# Fitting a minibinder to stalk-specific protein B

The starting design is a 67-residue minibinder with a helix and four strands. It has no reliably predicted position on its target, stalk-specific protein B from Dictyostelium discoideum.

Target sequence: SFPYQCGPYSCQFGQVCRIDNGVSNCIPINDCHEVSLSTKVVGTWVDGSRGNKRFTQYDITITNNLNTNIKQIYIATDYTLRLRDHSNNSIWNVNLLPNGILTLPSYQPSINAHASFTFGLIIEGTQPANLNVLSVSF

Starting binder: MDIFEKILEKFGYEKDDYTLLKIKESKYDEDGKPAYIILEFETKDGERKKYTQFFNKDGSFALLLKD

Computed backbone of the complex, before any changes:
């Protein structure tokens, strides 16, 4: 929900909390070039055991565009994250926190400079979930 | 001053300005430092509020969400 706190600042809708070596700033999302999210459809199918619902598997890739490591990232979700269920078979390689916030799993402490990190989702329907970077720390 | 008071002091709430109703804390596996804290509290005006404070691995305050 908005506004949210970024150090001493209150970030509004359309902003990202950018934390550069502990220095916080709210910047417009269109100016946040440090990190990119991309979504790729892996597959879609109808599941007869779940009421003939259609599910789609997505790979979500976080790309670090910086010359330094990303230490922490928080990604917002909303009601469009229609997870098949909350098991590791339907969302994996990512940590789902309270309020629908996604972050790196404990075994992935950072994303190296110019590297990418991919996690997986299975959601009902064929439309991608809305995912928005809320905070990036480097 | 305890961590819950520090969280709420940032928003102008002094010790007598609120009553804590519910606290949920989760910790990093590596060192037991807080990963996030959820505070439900009531103000003097009778408003019920819920804040979620996330923490960086070094213990500094990260993002906070107001519900």
């Amino acid at each position: 929900s908005f506004p949210y706190q970024c150090g001493p600042y209150s970030c509004q809708f359309g902003q990202v909390c950018r934390i550069d070596n502990g220095v916080s700033n709210c910047i417009p999302i269109n100016d946040c070039h440090e990190v990119s999210l991309s979504t790729k459809v892996v597959g879609t199918w109808v599941d007869g055991s779940r009421g003939n619902k259609r599910f789609t598997q997505y790979d979500i890739t976080i790309t670090n565009n910086l010359n330094t490591n990303i230490k922490q990232i928080y990604i917002a979700t909303d009601y469009t994250l229609r997870l098949r269920d909350h098991s590791n078979n339907s969302i994996w390689n990512v940590n789902l926190l309270p309020n629908g916030i996604l972050t790196l799993p404990s075994y992935q402490p950072s994303i190296n400079a110019h590297a990418s990190f991919t996690f997986g989702l299975i959601i009902e329907g064929t439309q991608p979930a809305n995912l928005n970077v809320l905070s990036v720390s480097f | 001053m305890d961590i819950f008071e520090k969280i709420l002091e940032k928003f102008g709430y002094e010790k007598d300005d609120y009553t804590l109703l519910k606290i949920k804390e989760s910790k990093y596996d590596e060192d037991g430092k807080p990963a996030y804290i959820i505070l439900e509290f009531e103000t003097k005006d009778g408003e019920r509020k819920k804040y979620t404070q996330f923490f960086n691995k070094d213990g500094s305050f990260a993002l906070l969400l107001k519900d």

All structures here, and the effects of all mutations, are inferred from computation rather than measured. Each variant is made from and compared with the baseline, the best design so far.

## The binder's third and fourth strands

Is F54M + K57F + L64T + D67L harmful or helpful to the complex?

Prediction: Harmful. Two hydrophobic strand residues shrink, and two charged loop residues become hydrophobic. Neither design docks convincingly, so contacts cannot explain the decline.

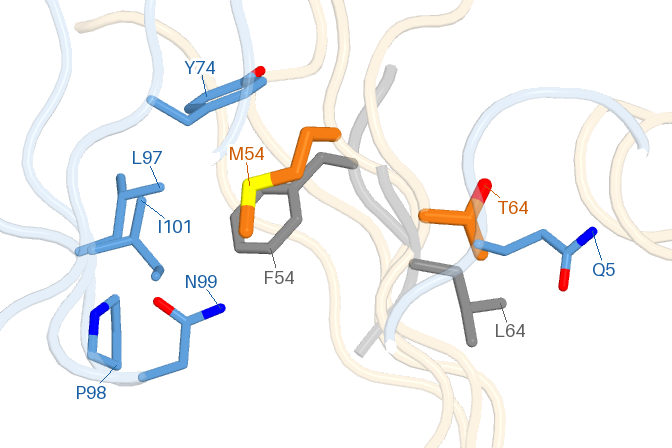
F54M and L64T near target Gln5, Tyr74, Leu97 and Ile101, with old side chains gray, new ones orange and target residues blue. In every panel, a dashed line is a polar contact in that particular model; the text follows the consensus of the predictions, so the two can differ.

Would you expect E9K + S26R + Q53N + L64I to help the binder engage the target?

Prediction: No, engagement seems unaffected. Binder Ile64 now lies against target Gln5, their backbones hydrogen bonded, while the other new residues make no lasting contact. This brings no clear advantage, and the starting design remains the baseline.

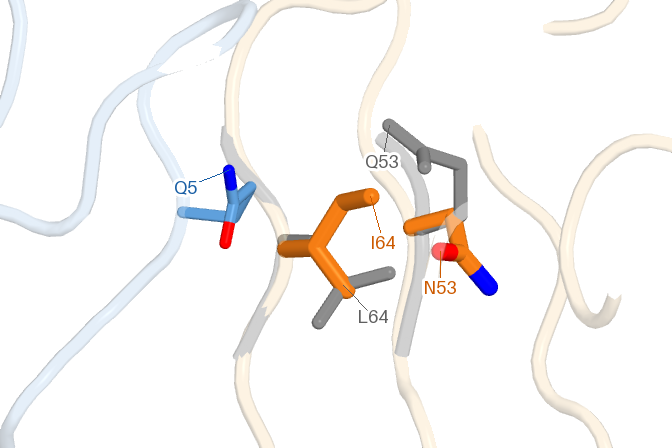
L64I and Q53N with target Gln5.

How would you describe the impact of E30N + A62S on binding?

Prediction: Negative, most likely. A binder loop loses a charge and the fourth strand gains a hydroxyl. With no dependable placement before or after, the cause is unclear.

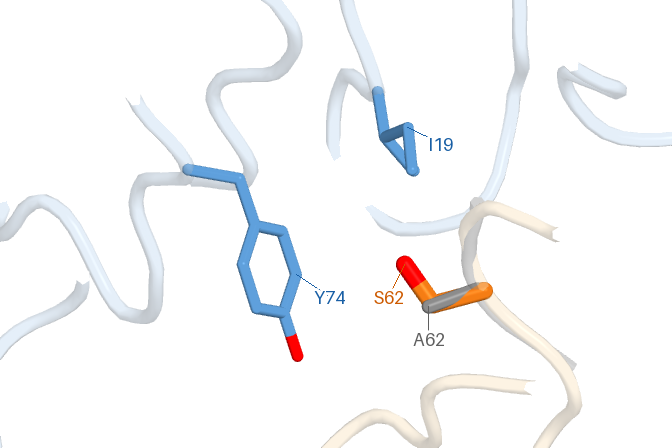
A62S with target Ile19 and Tyr74.

How does L20I + L63I stack up against the baseline?

Prediction: Far ahead, and it becomes the baseline. The binder now takes a defined position, with its Ile63 nestled among target Tyr4, Cys17, Tyr74, Leu134 and Ser135. Isoleucine branches closer to the backbone than leucine, which favors strands and may suit this largely hydrophobic patch. Binder Ile20, on the first strand, makes no steady contact but could contribute through the fold.

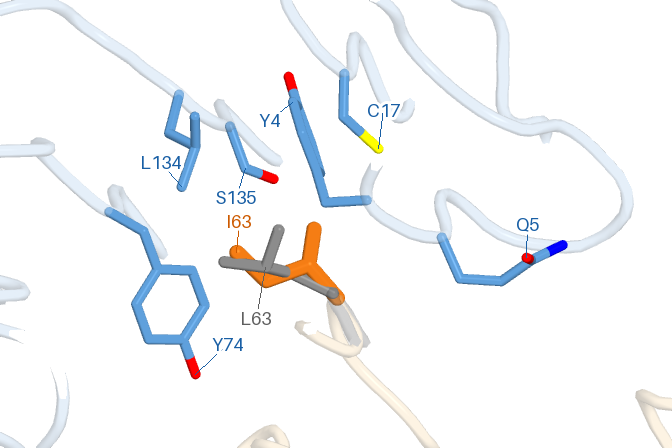
L63I among target Tyr4, Cys17, Tyr74, Leu134 and Ser135.

Is E30S + F54Y harmful or helpful to the complex?

Prediction: Neither; roughly neutral. Binder Tyr54 keeps phenylalanine's packing against target Tyr74, Leu97 and Ile101, adding hydrogen bonds to Asn99 and the Pro98 backbone. Binder Lys57 and Lys66 also gain bonds, while position 30 stays uninvolved. The new bonds may merely replace bonds to water. Neither mutation is kept.

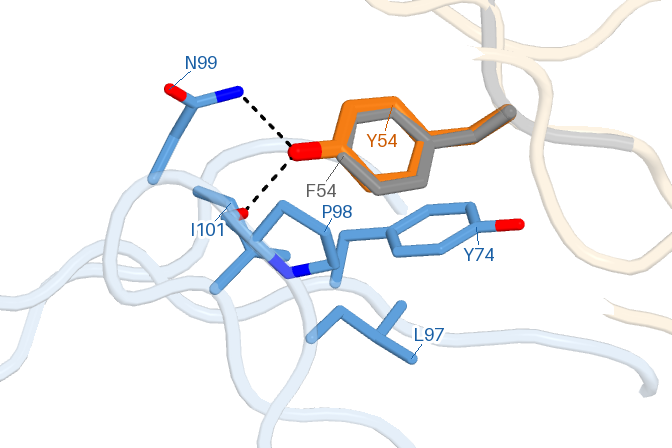
F54Y with target Tyr74, Leu97, Pro98, Asn99 and Ile101.

## The helix and the outskirts of the interface

Would you expect E9K + E25D + D31N + K33N to help engagement?

Prediction: Yes, it should help, and all four mutations enter the baseline. None of these positions touches the target consistently, before or after. Altered surface charge or loop preferences might be responsible, but the contacts offer no explanation.

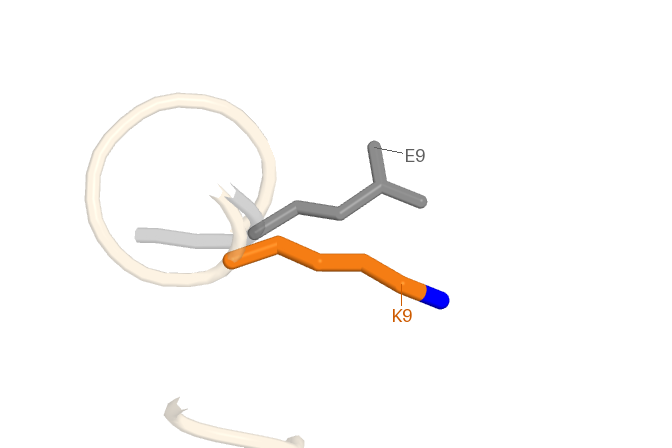
E9K, with no target residue near enough to draw.

How would you describe the impact of F11S + N56L on binding?

Prediction: Strongly negative, most likely. In the baseline, binder Phe11 reaches from the helix to target Gln5, and binder Asn56 grazes target Gln72. The variant has no reliable placement. Losing the ring could undermine helix packing, and leucine may suit its polar neighbor poorly; the effects cannot be separated.

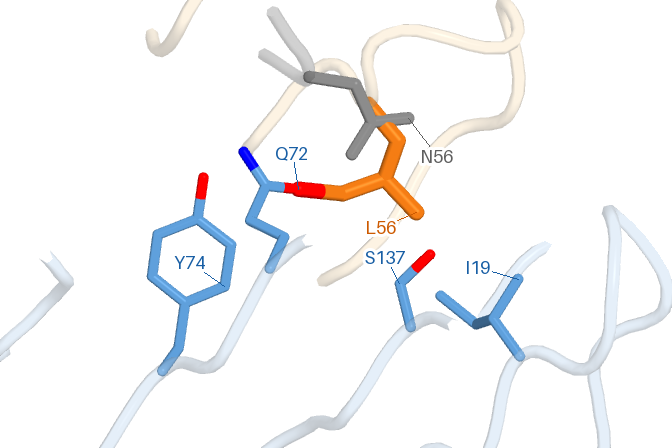
N56L with target Ile19, Gln72, Tyr74 and Ser137.

## Around target Tyr4 and Tyr74

How does F54L + A62I compare with the baseline on binding?

Prediction: Far behind it. Binder Phe54 and Ala62 both rest against target Tyr74 in the baseline, with the phenylalanine also reaching Leu97 and Ile101. Docking becomes uncertain after the mutations. Both new residues are hydrophobic, suggesting that shape matters here: leucine lacks the flat ring, and isoleucine may crowd the space alanine occupies.

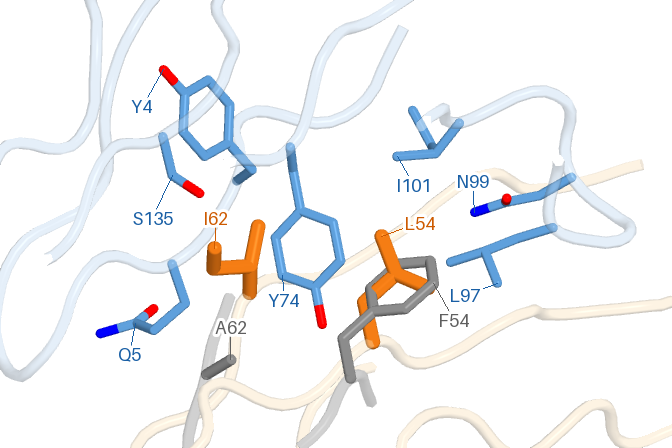
F54L and A62I with target Tyr4, Tyr74, Leu97 and Ile101.

Is T52N + I63Y harmful or helpful to the complex?

Prediction: Very harmful. The baseline has a hydrogen bond from binder Thr52 to target Asn99, and Ile63 seated in the hydrophobic patch. The variant finds no settled position. Tyrosine may be too bulky for that seat, although the threonine replacement could also matter.

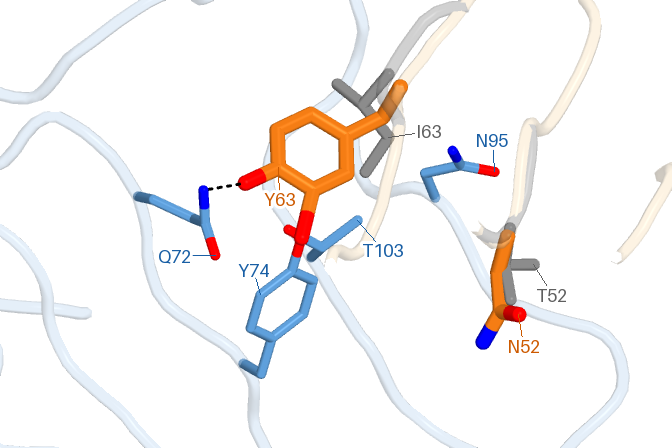
I63Y and T52N, with the old binder overlaid on the new pose, near target Gln72, Tyr74, Asn95 and Thr103.

Would you expect L65E + D67N to help engagement?

Prediction: No, it seems unaffected, and the baseline stands. Binder Leu65 touches target Tyr4, Asn99 and Ile101, and binder Asp67 hydrogen bonds to Asn99; their replacements hold no steady contacts. The binder also sits differently, so the tie does not show that these contacts are dispensable in the original arrangement.

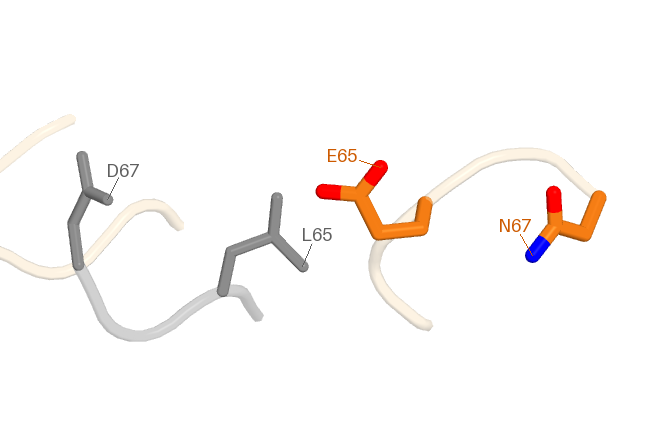
L65E and D67N, with the old binder overlaid on the new pose and no target residue close enough to draw.

How would you describe the impact of I63V on binding?

Prediction: Negative, most likely. Binder Val63 still reaches target Tyr4 and Cys17 but loses Tyr74, Leu134 and Ser135. A new hydrogen bond from binder Lys57 to target Gln72 does not compensate. Valine shares isoleucine's branching but is one carbon smaller, so filling the patch appears to matter beyond strand preference.

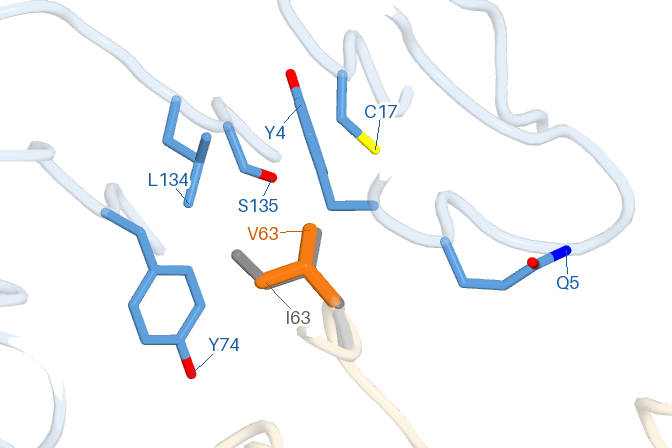
I63V among target Tyr4, Cys17, Tyr74, Leu134 and Ser135.

How does Y36I + I63Y + L64V + L65I stack up against the baseline?

Prediction: Far behind it. The mutations remove binder Tyr36's ring from target Pro98 and reshape the stretch of fourth strand that meets target Tyr4, Gln5 and Tyr74. No convincing docking remains. Crowding by Tyr63 is again plausible, but any of the four could contribute.

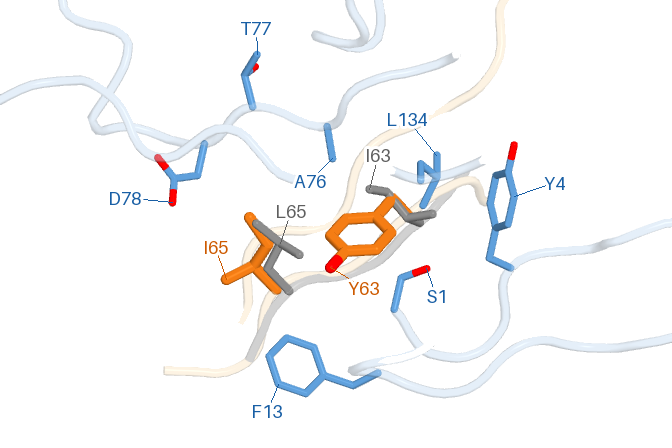
I63Y and L65I, with the old binder overlaid on the new pose, near target Ser1, Tyr4, Phe13 and Leu134.

Is N33K + A35G + Y51R + I63L harmful or helpful to the complex?

Prediction: Very harmful. Of the replaced binder residues, only Ile63 steadily contacts the target. With leucine back there, placement is uncertain, as in the starting design. That fits a preference for isoleucine's shape, though Gly35 or Arg51 might also unsettle the binder's fold.

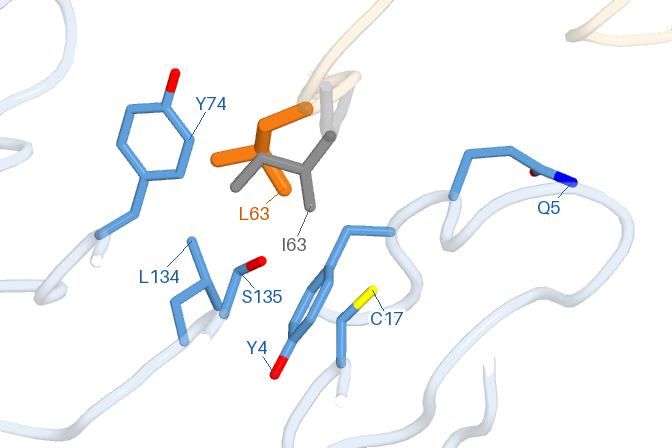
I63L with target Tyr4, Cys17, Tyr74 and Leu134.

## The helix surface

Would you expect K10Q to help the binder engage the target?

Prediction: Yes, it should help, and it joins the baseline. Neither lysine nor glutamine at binder position 10 makes a persistent target contact. Removing a positive charge beside binder Lys9 may ease repulsion within the helix, but that is conjecture.

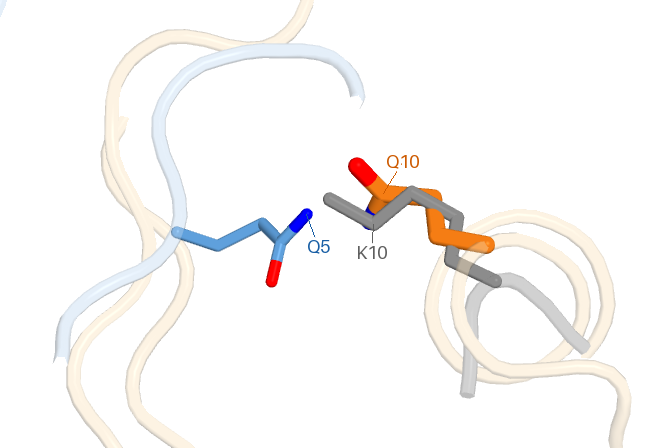
K10Q with target Gln5.

## Across the strand face

How would you describe the impact of Y36L + A62D on binding?

Prediction: Strongly negative, most likely. Binder Leu36 keeps contact with target Pro98 and adds Leu97. Binder Asp62 stays against target Tyr74 and hydrogen bonds to it and Gln72. Despite these and other gains, binder Ile38 leaves Pro98, Thr52 loses its bond to Asn99, and Phe55 loses its backbone bond to Tyr74. Burying a charge may be costly and shift the strands, though neither mutation is tested alone.

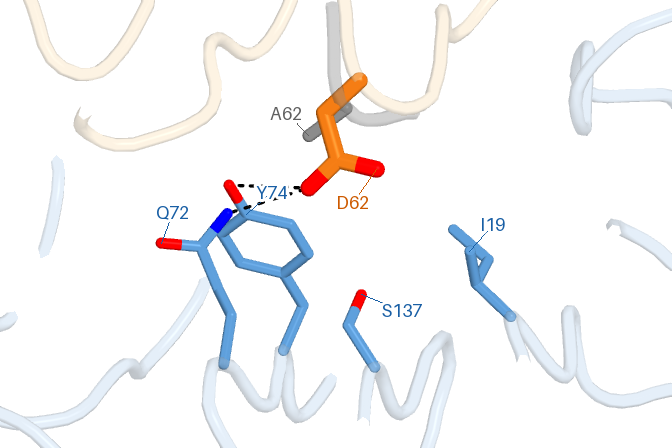
A62D with target Ile19, Gln72, Tyr74 and Ser137.

How does N56V + I63F + L64S + L65H compare with the baseline?

Prediction: Far behind it. Binder Val56 gains packing around target Gln72, and binder Phe63 trades target Cys17 for Ile101. Binder Ser64 keeps the backbone bond to target Gln5 without leucine's packing, while His65 retains Tyr4 and bonds to Asn99 but loses Ile101. Binder Ile38, Thr52 and Lys66 lose contacts as others appear, suggesting a rearranged, poorer fit.

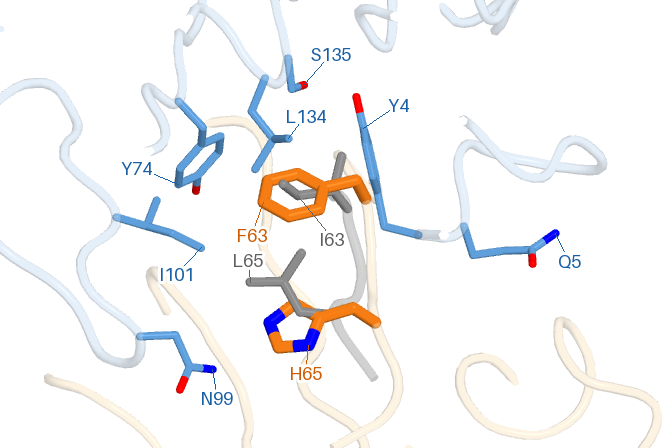
I63F and L65H with target Tyr4, Tyr74, Asn99 and Ile101.

Is K57F + I63Y harmful or helpful to the complex?

Prediction: Very harmful. In the baseline, binder Lys57 leans on target Pro109 and hydrogen bonds to its backbone, a bond phenylalanine's side chain cannot make. Tyrosine again replaces Ile63 at the hydrophobic patch. The binder can no longer be placed reliably, and either mutation could be responsible.

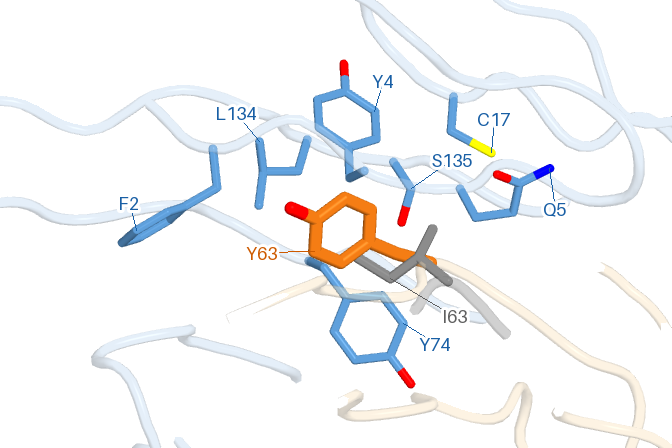
I63Y with target Phe2, Tyr4, Cys17, Tyr74 and Leu134.

## The whole interface

The best design carries E9K + K10Q + L20I + E25D + D31N + K33N + L63I. Its predicted binding is far better than that of the start, and its interface is modelled with moderate confidence.

Final binder: MDIFEKILKQFGYEKDDYTILKIKDSKYDENGNPAYIILEFETKDGERKKYTQFFNKDGSFAILLKD

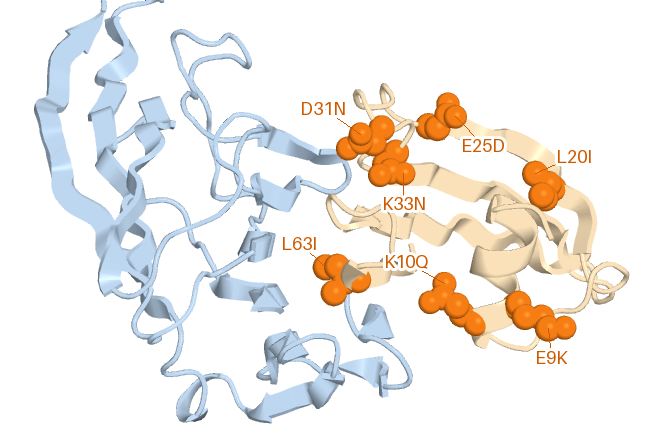
The final complex, with the target pale blue, the binder pale orange and the mutated side chains as orange spheres.

The predictions favor an interface carried by the binder's third and fourth strands. Position 63 does best with isoleucine against target Tyr4, Cys17, Tyr74, Leu134 and Ser135. Valine falls short, and every variant replacing that isoleucine with leucine or an aromatic residue fares far worse, though always alongside other mutations. Beside target Tyr74, the favored designs have phenylalanine or tyrosine at binder position 54 and a small alanine at 62.

Around this center, they keep backbone hydrogen bonds from binder Phe55 to target Gln72 and Tyr74, from Leu64 to Gln5, and from Lys66 to Ser1. Binder Phe11, Tyr36, Ile38 and Leu65 supply hydrophobic packing, while Thr52, Lys57 and Asp67 make polar contacts with target loops. Changes outside the contact surface, such as glutamine at position 10, can also help.

The predictions argue against resizing position 63 and, less directly, against bulk or polarity at 62 or trading the established strand contacts for new side-chain hydrogen bonds.